# Pairing a two-helix minibinder with ORF029: what each substitution does at the interface

The target here is ORF029, and the sequence below may be only one domain of it. The binder is a 64-residue minibinder. Everything here, structures and outcomes alike, is computed by a structure prediction model rather than measured, so real binding may differ.

Target, ORF029: MIIEKVVYNIDNGQPFLVSLNEEGESIYPDFEYTETPIPEGIYQPIYFDVENNKWIGSTREEYESSLEETHQSGVDKDKIISDLTIQLAAQQDDITNLKELTASLSLALAQIQGGISNEV

Starting binder: QSLYEEALKALEKSEKRMQNIMKLAEELREQPENAIAADEIDQINRKAFEAVVEAMIEFQKASS

Computed backbone of the complex, before any changes:
């Protein structure tokens, strides 16, 4: 499996990982998408304007104004936020691991290109 | 190669985690008082996943 890029659902910004299948064909999602990443600092509702080739969304202030009425919730948000915090920290670990693997591979390639086959 | 398999495992774990975070953010967003936090989590989650994918693509370039 060869990783090519990330694309985003034009209606909600959902990321989708594009890769090659065994037949060498790129696997794209079944929803409409863009390759343009979502910029920072825009809030719901977000969507991609295909005609102007850009993401549209609310400012924080616009979004907060639309949500000023508070509903009492039965969902334990502290638990959800805690789980999300732990999972986001784990994502950072994955980034670090991939960078370390890249460095290890680069070192091995440099040894081969230098005429030294030291396999460790 | 064994390094490539390790990189793919890390990516697969990261993709599943990204999807789980999206689901939790959707649940959080169902309550208006939590909608800002949910959108901010979505922004952080997308950036983190983009960084993971970028690291994997760099690994693939090094392996070619």

The binder is two helices joined by a short loop, and both lie along the target's long helix, roughly Lys77 to Leu109. Helix 1 runs antiparallel to it: binder Leu3 sits near target Leu105, and binder Leu24 near Ile80 and Leu84. Helix 2 runs back the other way, from Ala35 beside target Tyr63 to Phe59 beside Leu101.

The middle is greasy, with binder Leu11, Met18, Val53 and Met56 against target Ile3, Val6, Pro15 and Leu17. Polar contacts surround it. Binder Arg17 pairs with target Asp94, Glu40 with Arg60, and Lys47 with Glu40 of the target. Binder Ser14 hydrogen-bonds to Gln91, and Asp39 to the backbone of Gln44.

## Step 1: Arg17 to Lys, Met56 to Ile

Arg17, in helix 1, packs on target Gln87, Ala90 and Gln91, hydrogen-bonds to Gln91 and forms a salt bridge with Asp94. Met56, in helix 2, packs on Ile3 and Leu98. Both substitutions keep the general character of the side chain: Lys is still positive, Ile still greasy.

Flagging Arg17 to Lys with Met56 to Ile — probably much looser than the current lead, which stays as the starting design. The model no longer places the binder with confidence, so there are no new contacts to read. Lys has fewer hydrogen-bonding groups than Arg, which may matter where one residue serves both Gln91 and Asp94, but Ile56 could equally be to blame.

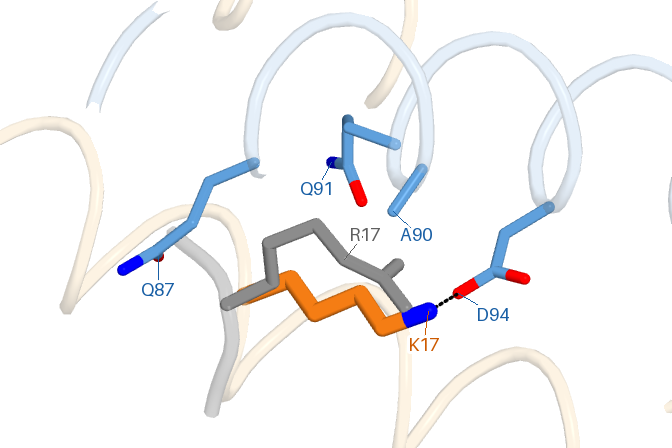
Binder Arg17 to Lys, with the old side chain in gray, the new one in orange and target residues Gln87, Ala90, Gln91 and Asp94 in blue. The close-ups each come from a single predicted structure, whose polar contacts are dashed; only those that persist from model to model count as bonds in the text.

## Step 2: Ser14 to Val, Gln31 to Gly, Asn34 to Ala

Ser14 makes two hydrogen bonds to target Gln91, one from its backbone and one from its side chain, and packs on Asp94. Gln31, in the loop, hydrogen-bonds to Ser73. Asn34, early in helix 2, only grazes Lys77.

With all three in place, the model is expected to render the binder less sticky toward the target, and the current lead is unchanged. Val14 keeps the backbone hydrogen bond and adds Ile95, but has no side-chain hydrogen bond to offer. Gly31 makes only slight contact with Val75, Ala34 touches nothing steadily, and Arg17 loses its hydrogen bond to Gln91. The likely theme is lost polar contacts, though the three changes can't be separated.

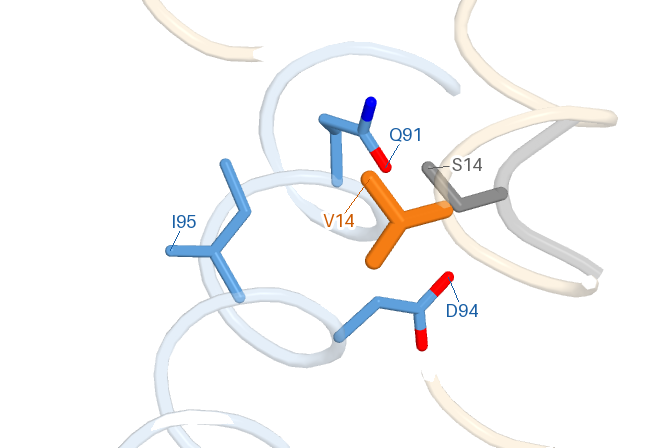
Binder Ser14 to Val, shown with target residues Gln91, Asp94 and Ile95.

## Step 3: Glu33 to Ala, Asn45 to Leu

Neither residue does much in the current lead. Glu33 has no steady target contact, and Asn45 only brushes Leu88 and Gln91, in helix 2. On paper this pair looks harmless, even helpful, since Leu45 would add grease near Leu88.

Computed for Glu33 to Ala with Asn45 to Leu: much weaker binding to the target. The lead stays put. The binder's placement is again uncertain, and the old contacts don't explain a loss this large.

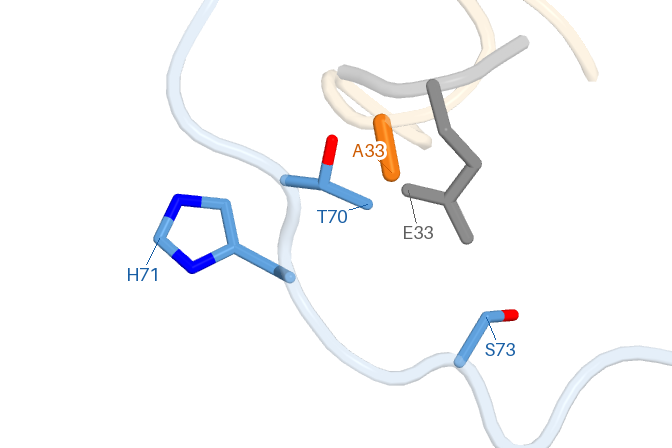
Binder Glu33 to Ala, laid onto the earlier design's pose, with target residues Thr70, His71 and Ser73.

## Step 4: Leu8 to Tyr, Met18 to Val

Both positions are in helix 1. Leu8 lightly contacts target Met1, and Met18 packs on Pro15.

Leu8 to Tyr and Met18 to Val in the binder, when compared with the current lead, are predicted to produce looser binding, so neither is kept. Tyr8 actually packs more firmly on Met1, and Val18 still reaches Pro15. Ser14, however, loses its packing on Asp94. Val is smaller than Met and may fill the space by Pro15 less well, but the contacts give only a partial answer.

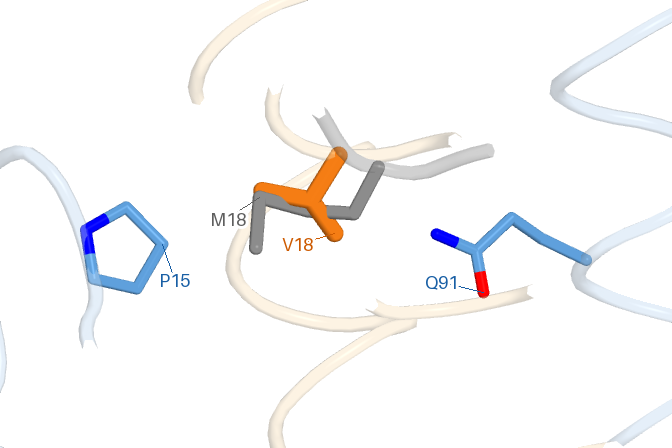
Binder Met18 to Val, shown with target residues Pro15 and Gln91.

## Step 5: Ala10 to Ile, Glu15 to Asn

Ala10 packs on target Leu98 with its single methyl group. Glu15, also in helix 1, packs on Leu17, a greasy partner for a charged side chain.

Flagging Ala10 to Ile with Glu15 to Asn — probably tighter than the starting design, and this pair becomes the current lead. Ile10 keeps Leu98 and adds Asp94 and Asn97, while Asn15 lets go of Leu17. Asn34 also picks up a hydrogen bond to Lys77. The larger greasy side chain at 10 plausibly helps by covering more of the target helix, but the two changes come together.

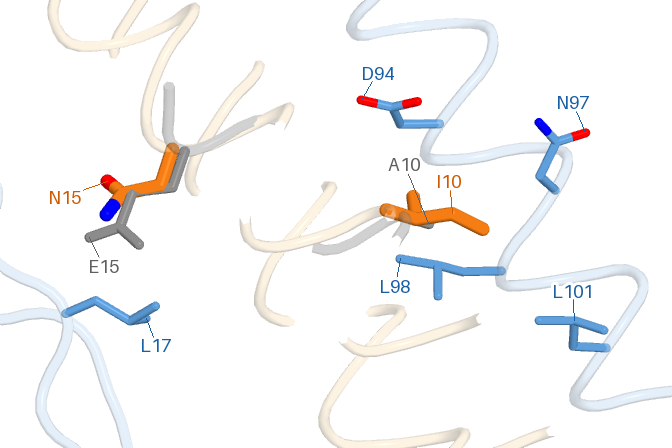
Binder Ala10 to Ile and Glu15 to Asn, shown with target residues Leu17, Asp94, Asn97, Leu98 and Leu101.

## Step 6: Asp39 to Glu, Ala55 to Pro, Ile57 to Gly

All three sit in helix 2. Asp39 packs on target Tyr43, Gln44 and Tyr63 and hydrogen-bonds to the backbone of Gln44. Ala55 packs on Leu98, and Ile57 just reaches Ile3 and Glu4.

The trio is predicted to render the binder much less sticky toward the target, and the lead from step 5 stands. No reliable placement comes out of the model. Proline and glycine both tend to destabilize helices, so damage to helix 2 is a fair suspicion. That leaves Asp39 to Glu untested on its own.

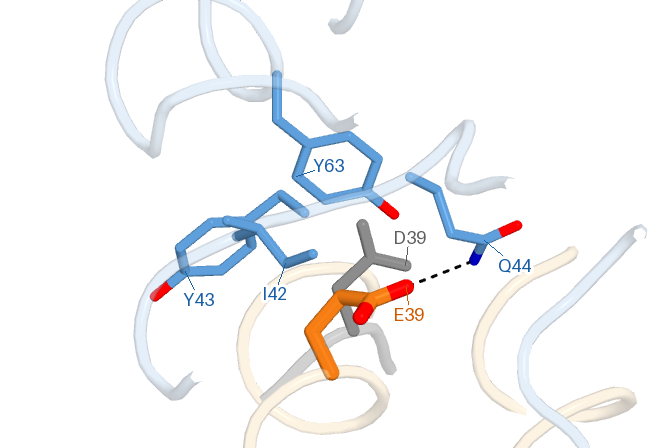
Binder Asp39 to Glu, shown with target residues Ile42, Tyr43, Gln44 and Tyr63.

## Step 7: Leu8 to Lys, Lys47 to Glu

Leu8 is the helix 1 residue near target Met1. Lys47, in helix 2, packs on the target's Glu40 and forms a salt bridge with it. The second substitution reverses the charge there.

Computed for Leu8 to Lys with Lys47 to Glu: weaker binding to the target. The lead is retained. Glu47 now faces Glu40, negative against negative, and binder Gln43 loses a hydrogen bond to the backbone of Ile42. Lys8 still makes only slight contact with Met1. Charge repulsion at 47 is the likeliest reason, though Lys8 may contribute.

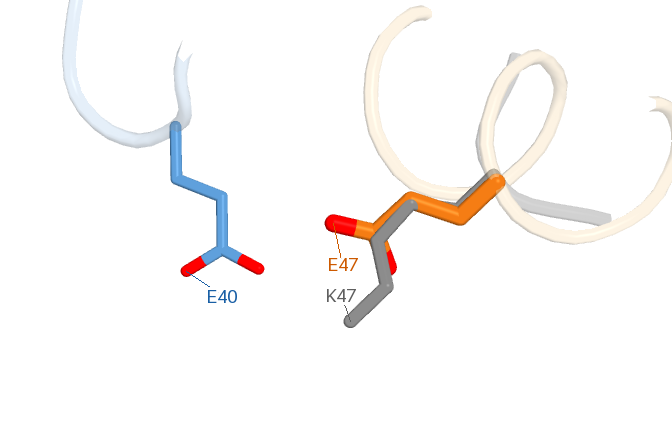
Binder Lys47 to Glu, shown with target residue Glu40.

## Step 8: Glu12 to Phe, Glu58 to Ser

These are edge positions. Glu12, in helix 1, lightly touches target Met1, and Glu58, in helix 2, lightly touches Thr102.

Glu12 to Phe and Glu58 to Ser in the binder, when compared with the current lead, are expected to produce equivalent binding, so the lead is not replaced. Phe12 does pack on Met1, and Leu8 gains Ile3, while Ser58 touches Thr102 as lightly as before. Extra grease at this edge apparently buys little.

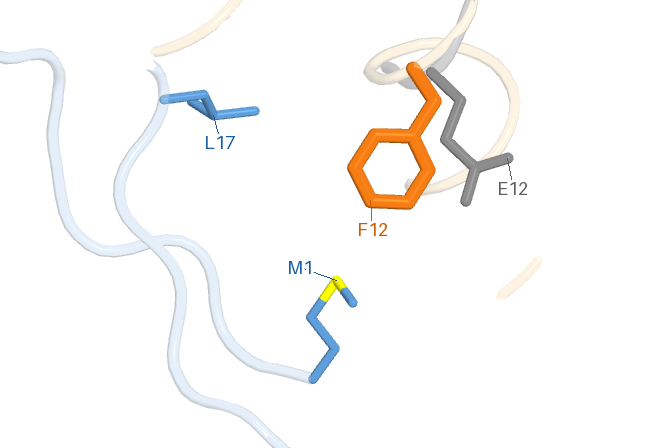
Binder Glu12 to Phe, shown with target residues Met1 and Leu17.

## Step 9: Ala48 to Leu, Val52 to Asn, Phe59 to Tyr

These three lie along helix 2, facing the target's long helix. Ala48 barely reaches Gln91 and Ile95, Val52 packs on Ile95, and Phe59 packs on Leu101 and Leu105.

Flagging Ala48 to Leu, Val52 to Asn and Phe59 to Tyr — probably tighter than the current lead, and the trio is carried forward. Leu48 packs on Leu88, Gln91 and Gln92. Asn52 hydrogen-bonds to the backbone of Gln91 and Ile95 and also packs on Asp94. Tyr59 keeps its leucines and adds Thr102. The hydrogen bond between Asn34 and Lys77 disappears. Better filling at 48 and new polar contacts at 52 are both plausible reasons, and nothing here divides the credit.

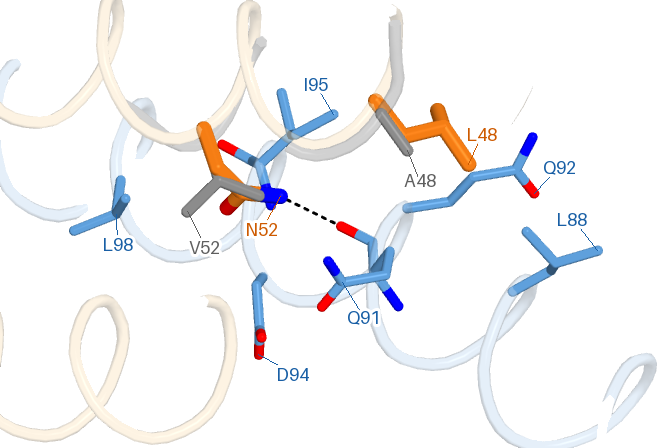
Binder Val52 to Asn and Ala48 to Leu, shown with target residues Leu88, Gln91, Gln92, Asp94, Ile95 and Leu98.

## Step 10: Ile41 to Thr, Phe49 to Ile

Both residues are in helix 2. Ile41 packs on target Leu84, and Phe49 packs on Val6, Pro15 and Leu17.

This pair is predicted to render the binder much less sticky toward the target, and the step 9 design remains the lead. Thr41 still touches Leu84, and Ile49 keeps Val6 and Pro15 but loses Leu17. Tyr4 also drops its hydrogen bond to the backbone of Met1. The likely cause is a greasy patch that is less well filled, by a more polar residue at 41 and a smaller one at 49.

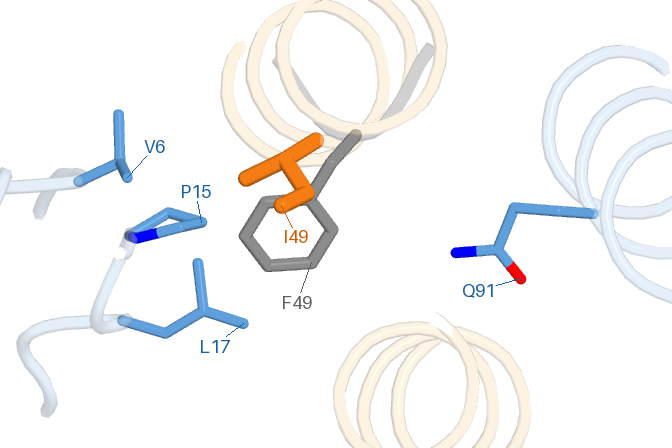
Binder Phe49 to Ile, shown with target residues Val6, Pro15, Leu17 and Gln91.

## Step 11: Gln31 to Asp, Asn52 to Arg

In the current lead, Gln31 packs on target Val75 from the loop, and Asn52 makes the backbone hydrogen bonds to Gln91 and Ile95 gained in step 9.

Computed for Gln31 to Asp with Asn52 to Arg: much weaker binding to the target. Both are dropped. Arg52 keeps only its packing on Ile95, while Asp31 shifts to Ser73. Losing both hydrogen bonds at 52 is the more obvious damage, but this pair alone can't clear Asp31.

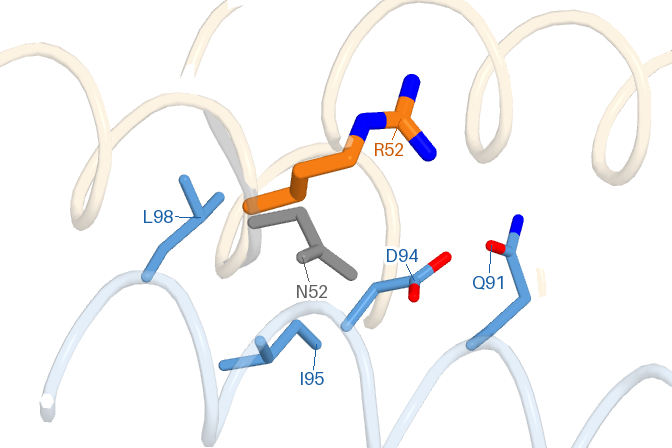
Binder Asn52 to Arg, shown with target residues Gln91, Asp94, Ile95 and Leu98.

## Step 12: Tyr4 to Ser, Ile21 to Phe, Asn52 to Tyr

Tyr4 hydrogen-bonds to the backbone of target Met1. Ile21 packs on Leu84, Gln87 and Leu88. Asn52 is the same hydrogen-bonding residue as before.

Tyr4 to Ser, Ile21 to Phe and Asn52 to Tyr in the binder, when compared with the current lead, are predicted to produce much looser binding, and the lead holds. Ser4 has no steady contact, Phe21 loses Leu84, and Tyr52 swaps its old partners for Leu17. With contacts lost at all three sites, no single one can be blamed.

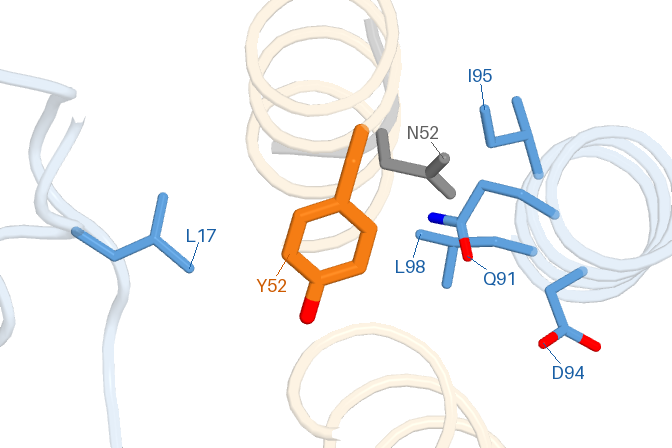
Binder Asn52 to Tyr, shown with target residues Leu17, Gln91, Asp94, Ile95 and Leu98.

## Step 13: Glu12 to Lys, Asp39 to Met, Ala62 to Leu

Glu12 grazes target Met1. Asp39 packs on Tyr43, Gln44 and Tyr63, with hydrogen bonds to the Gln44 backbone and to Tyr63. Ala62, near the end of helix 2, lightly touches Thr102, Leu105 and Leu109.

Flagging Glu12 to Lys, Asp39 to Met and Ala62 to Leu — probably much looser than the current lead, which is kept. Met39 packs on the same three residues but makes neither hydrogen bond. Leu62 packs on Leu105, and Lys12 touches nothing steadily. Met can't replace the polar role of Asp, which probably hurts, though the other two changes remain possible contributors.

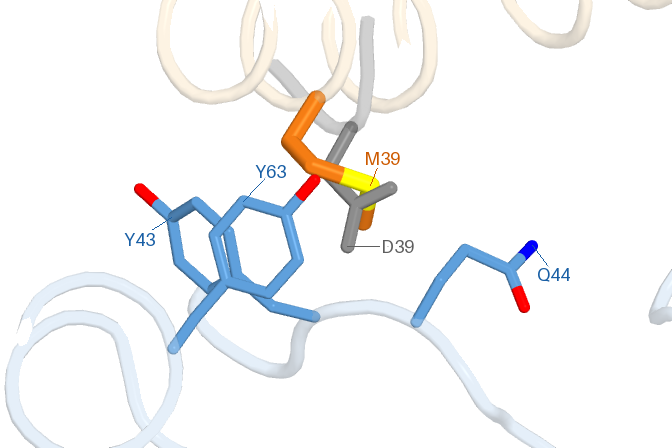
Binder Asp39 to Met, shown with target residues Tyr43, Gln44 and Tyr63.

## Step 14: Leu3 to Met, Tyr4 to Phe

These neighbors open helix 1. Leu3 lightly touches target Leu101, and Tyr4 hydrogen-bonds to the backbone of Met1.

The two together are expected to render the binder no more or less sticky toward the target, and the lead stays as it is. Met3 packs on Leu101, Ser104 and Leu105, whereas Phe4, lacking the hydroxyl, loses the hydrogen bond and only skims Met1. The gain and the loss may cancel.

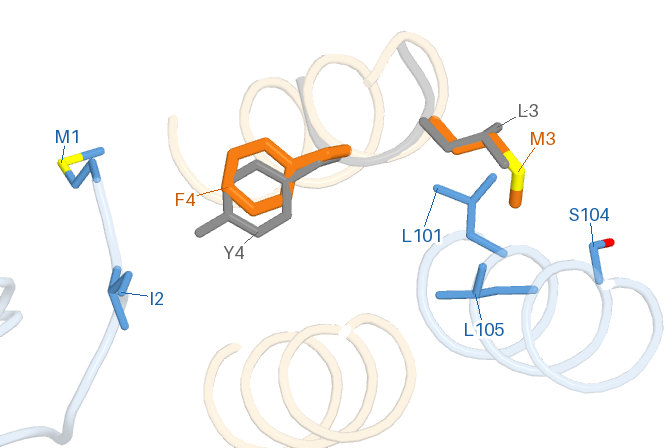
Binder Leu3 to Met and Tyr4 to Phe, shown with target residues Met1, Ile2, Leu101, Ser104 and Leu105.

## Step 15: Arg29 to His, Gln31 to Leu, Ile36 to Leu

Arg29, late in helix 1, lightly touches target Gln44 and Tyr63. Gln31 packs on Val75, and Ile36, in helix 2, packs on Arg60, Tyr63 and Glu64.

Computed for Arg29 to His, Gln31 to Leu and Ile36 to Leu: much weaker binding to the target. None is adopted. Yet His29 packs on Gln44 and hydrogen-bonds to Tyr63, Leu31 packs on Lys77, and Leu36 trades Arg60 for Tyr43. The contacts don't explain so large a drop.

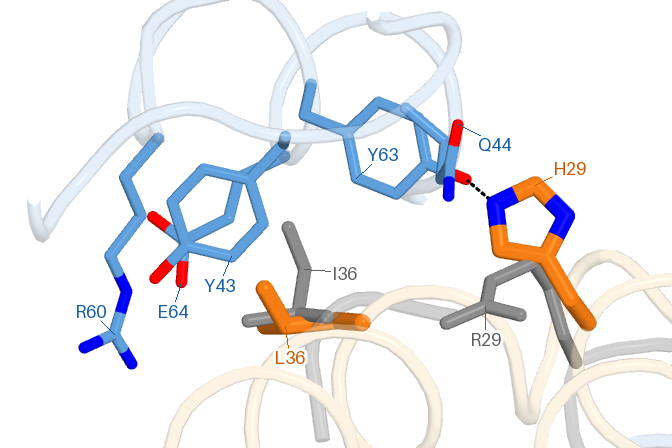
Binder Ile36 to Leu and Arg29 to His, shown with target residues Tyr43, Gln44, Arg60, Tyr63 and Glu64.

## Step 16: Glu6 to His, Gln31 to Asp

Glu6, in helix 1, packs on target Leu101. Gln31 packs on Val75, and its change to Asp returns from step 11, this time without Arg52.

Glu6 to His and Gln31 to Asp in the binder, when compared with the current lead, are predicted to produce tighter binding, and both are carried forward. Curiously, the direct contacts get lighter: His6 just grazes Leu101, and Asp31 just grazes Thr70, His71 and Ser73. The contacts don't account for the gain. It does show that Asp31 is tolerated alongside His6, which shifts suspicion for step 11 toward Arg52.

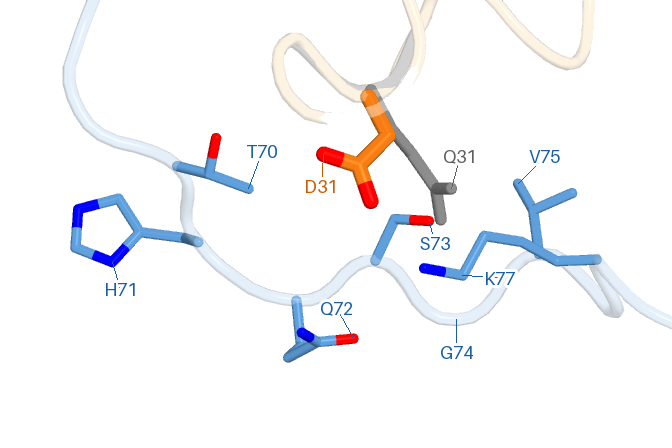
Binder Gln31 to Asp, shown with target residues Thr70, His71, Gln72, Ser73, Gly74, Val75 and Lys77.

## The overall best design

The step 16 design is the overall best, and it is predicted to bind far more tightly than the start. It carries His6, Ile10, Asn15, Asp31, Leu48, Asn52 and Tyr59.

Final binder: QSLYEHALKILEKSNKRMQNIMKLAEELREDPENAIAADEIDQINRKLFEANVEAMIEYQKASS

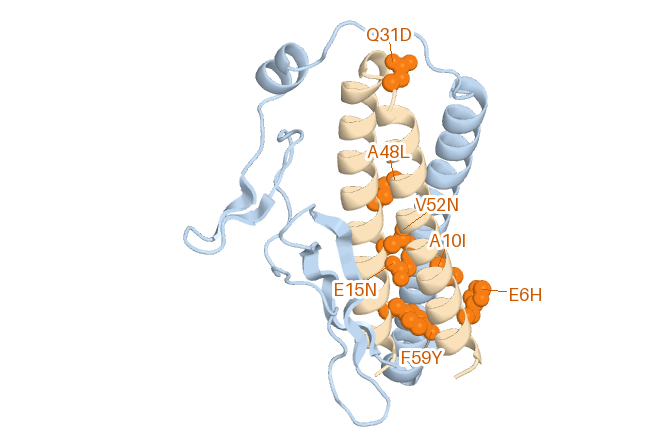
The whole final complex, with the target in pale blue, the binder in pale orange and the side chains that differ from the start as orange spheres.

## What ORF029 wants from a binder

The predictions favor two helices that bury grease along the target's long helix and put polar groups at a few fixed points. On helix 1, a mid-sized greasy residue at 10 suits the stretch around Leu98, and Ile21 suits Leu84 and Leu88. On helix 2, Leu48 fits beside Gln91, and Ile41 and Phe49 look worth keeping against Leu84 and the Val6, Pro15 and Leu17 patch.

Position 52 has the clearest pattern. Asn, which hydrogen-bonds to the backbone of Gln91 and Ile95, appears in a favored combination, while Arg and Tyr both appear in much weaker ones. Asp39 also looks best left alone, since Glu and Met each came with large predicted losses, though always beside other changes. Arg17 facing Asp94 and Lys47 facing Glu40 argue for positive charge at those points, and a negative residue at 47 is best avoided.

The edges are more forgiving. Phe12 and Ser58 together change little, as do Met3 and Phe4, so the Tyr4 hydrogen bond may be dispensable. The loop at 31 accepts Asp in the best design, while Gly and Leu came only in weaker combinations. Proline or glycine within helix 2 is a poor bet. Most of these substitutions were tried in groups, so testing them singly would be the natural way to firm up the lessons.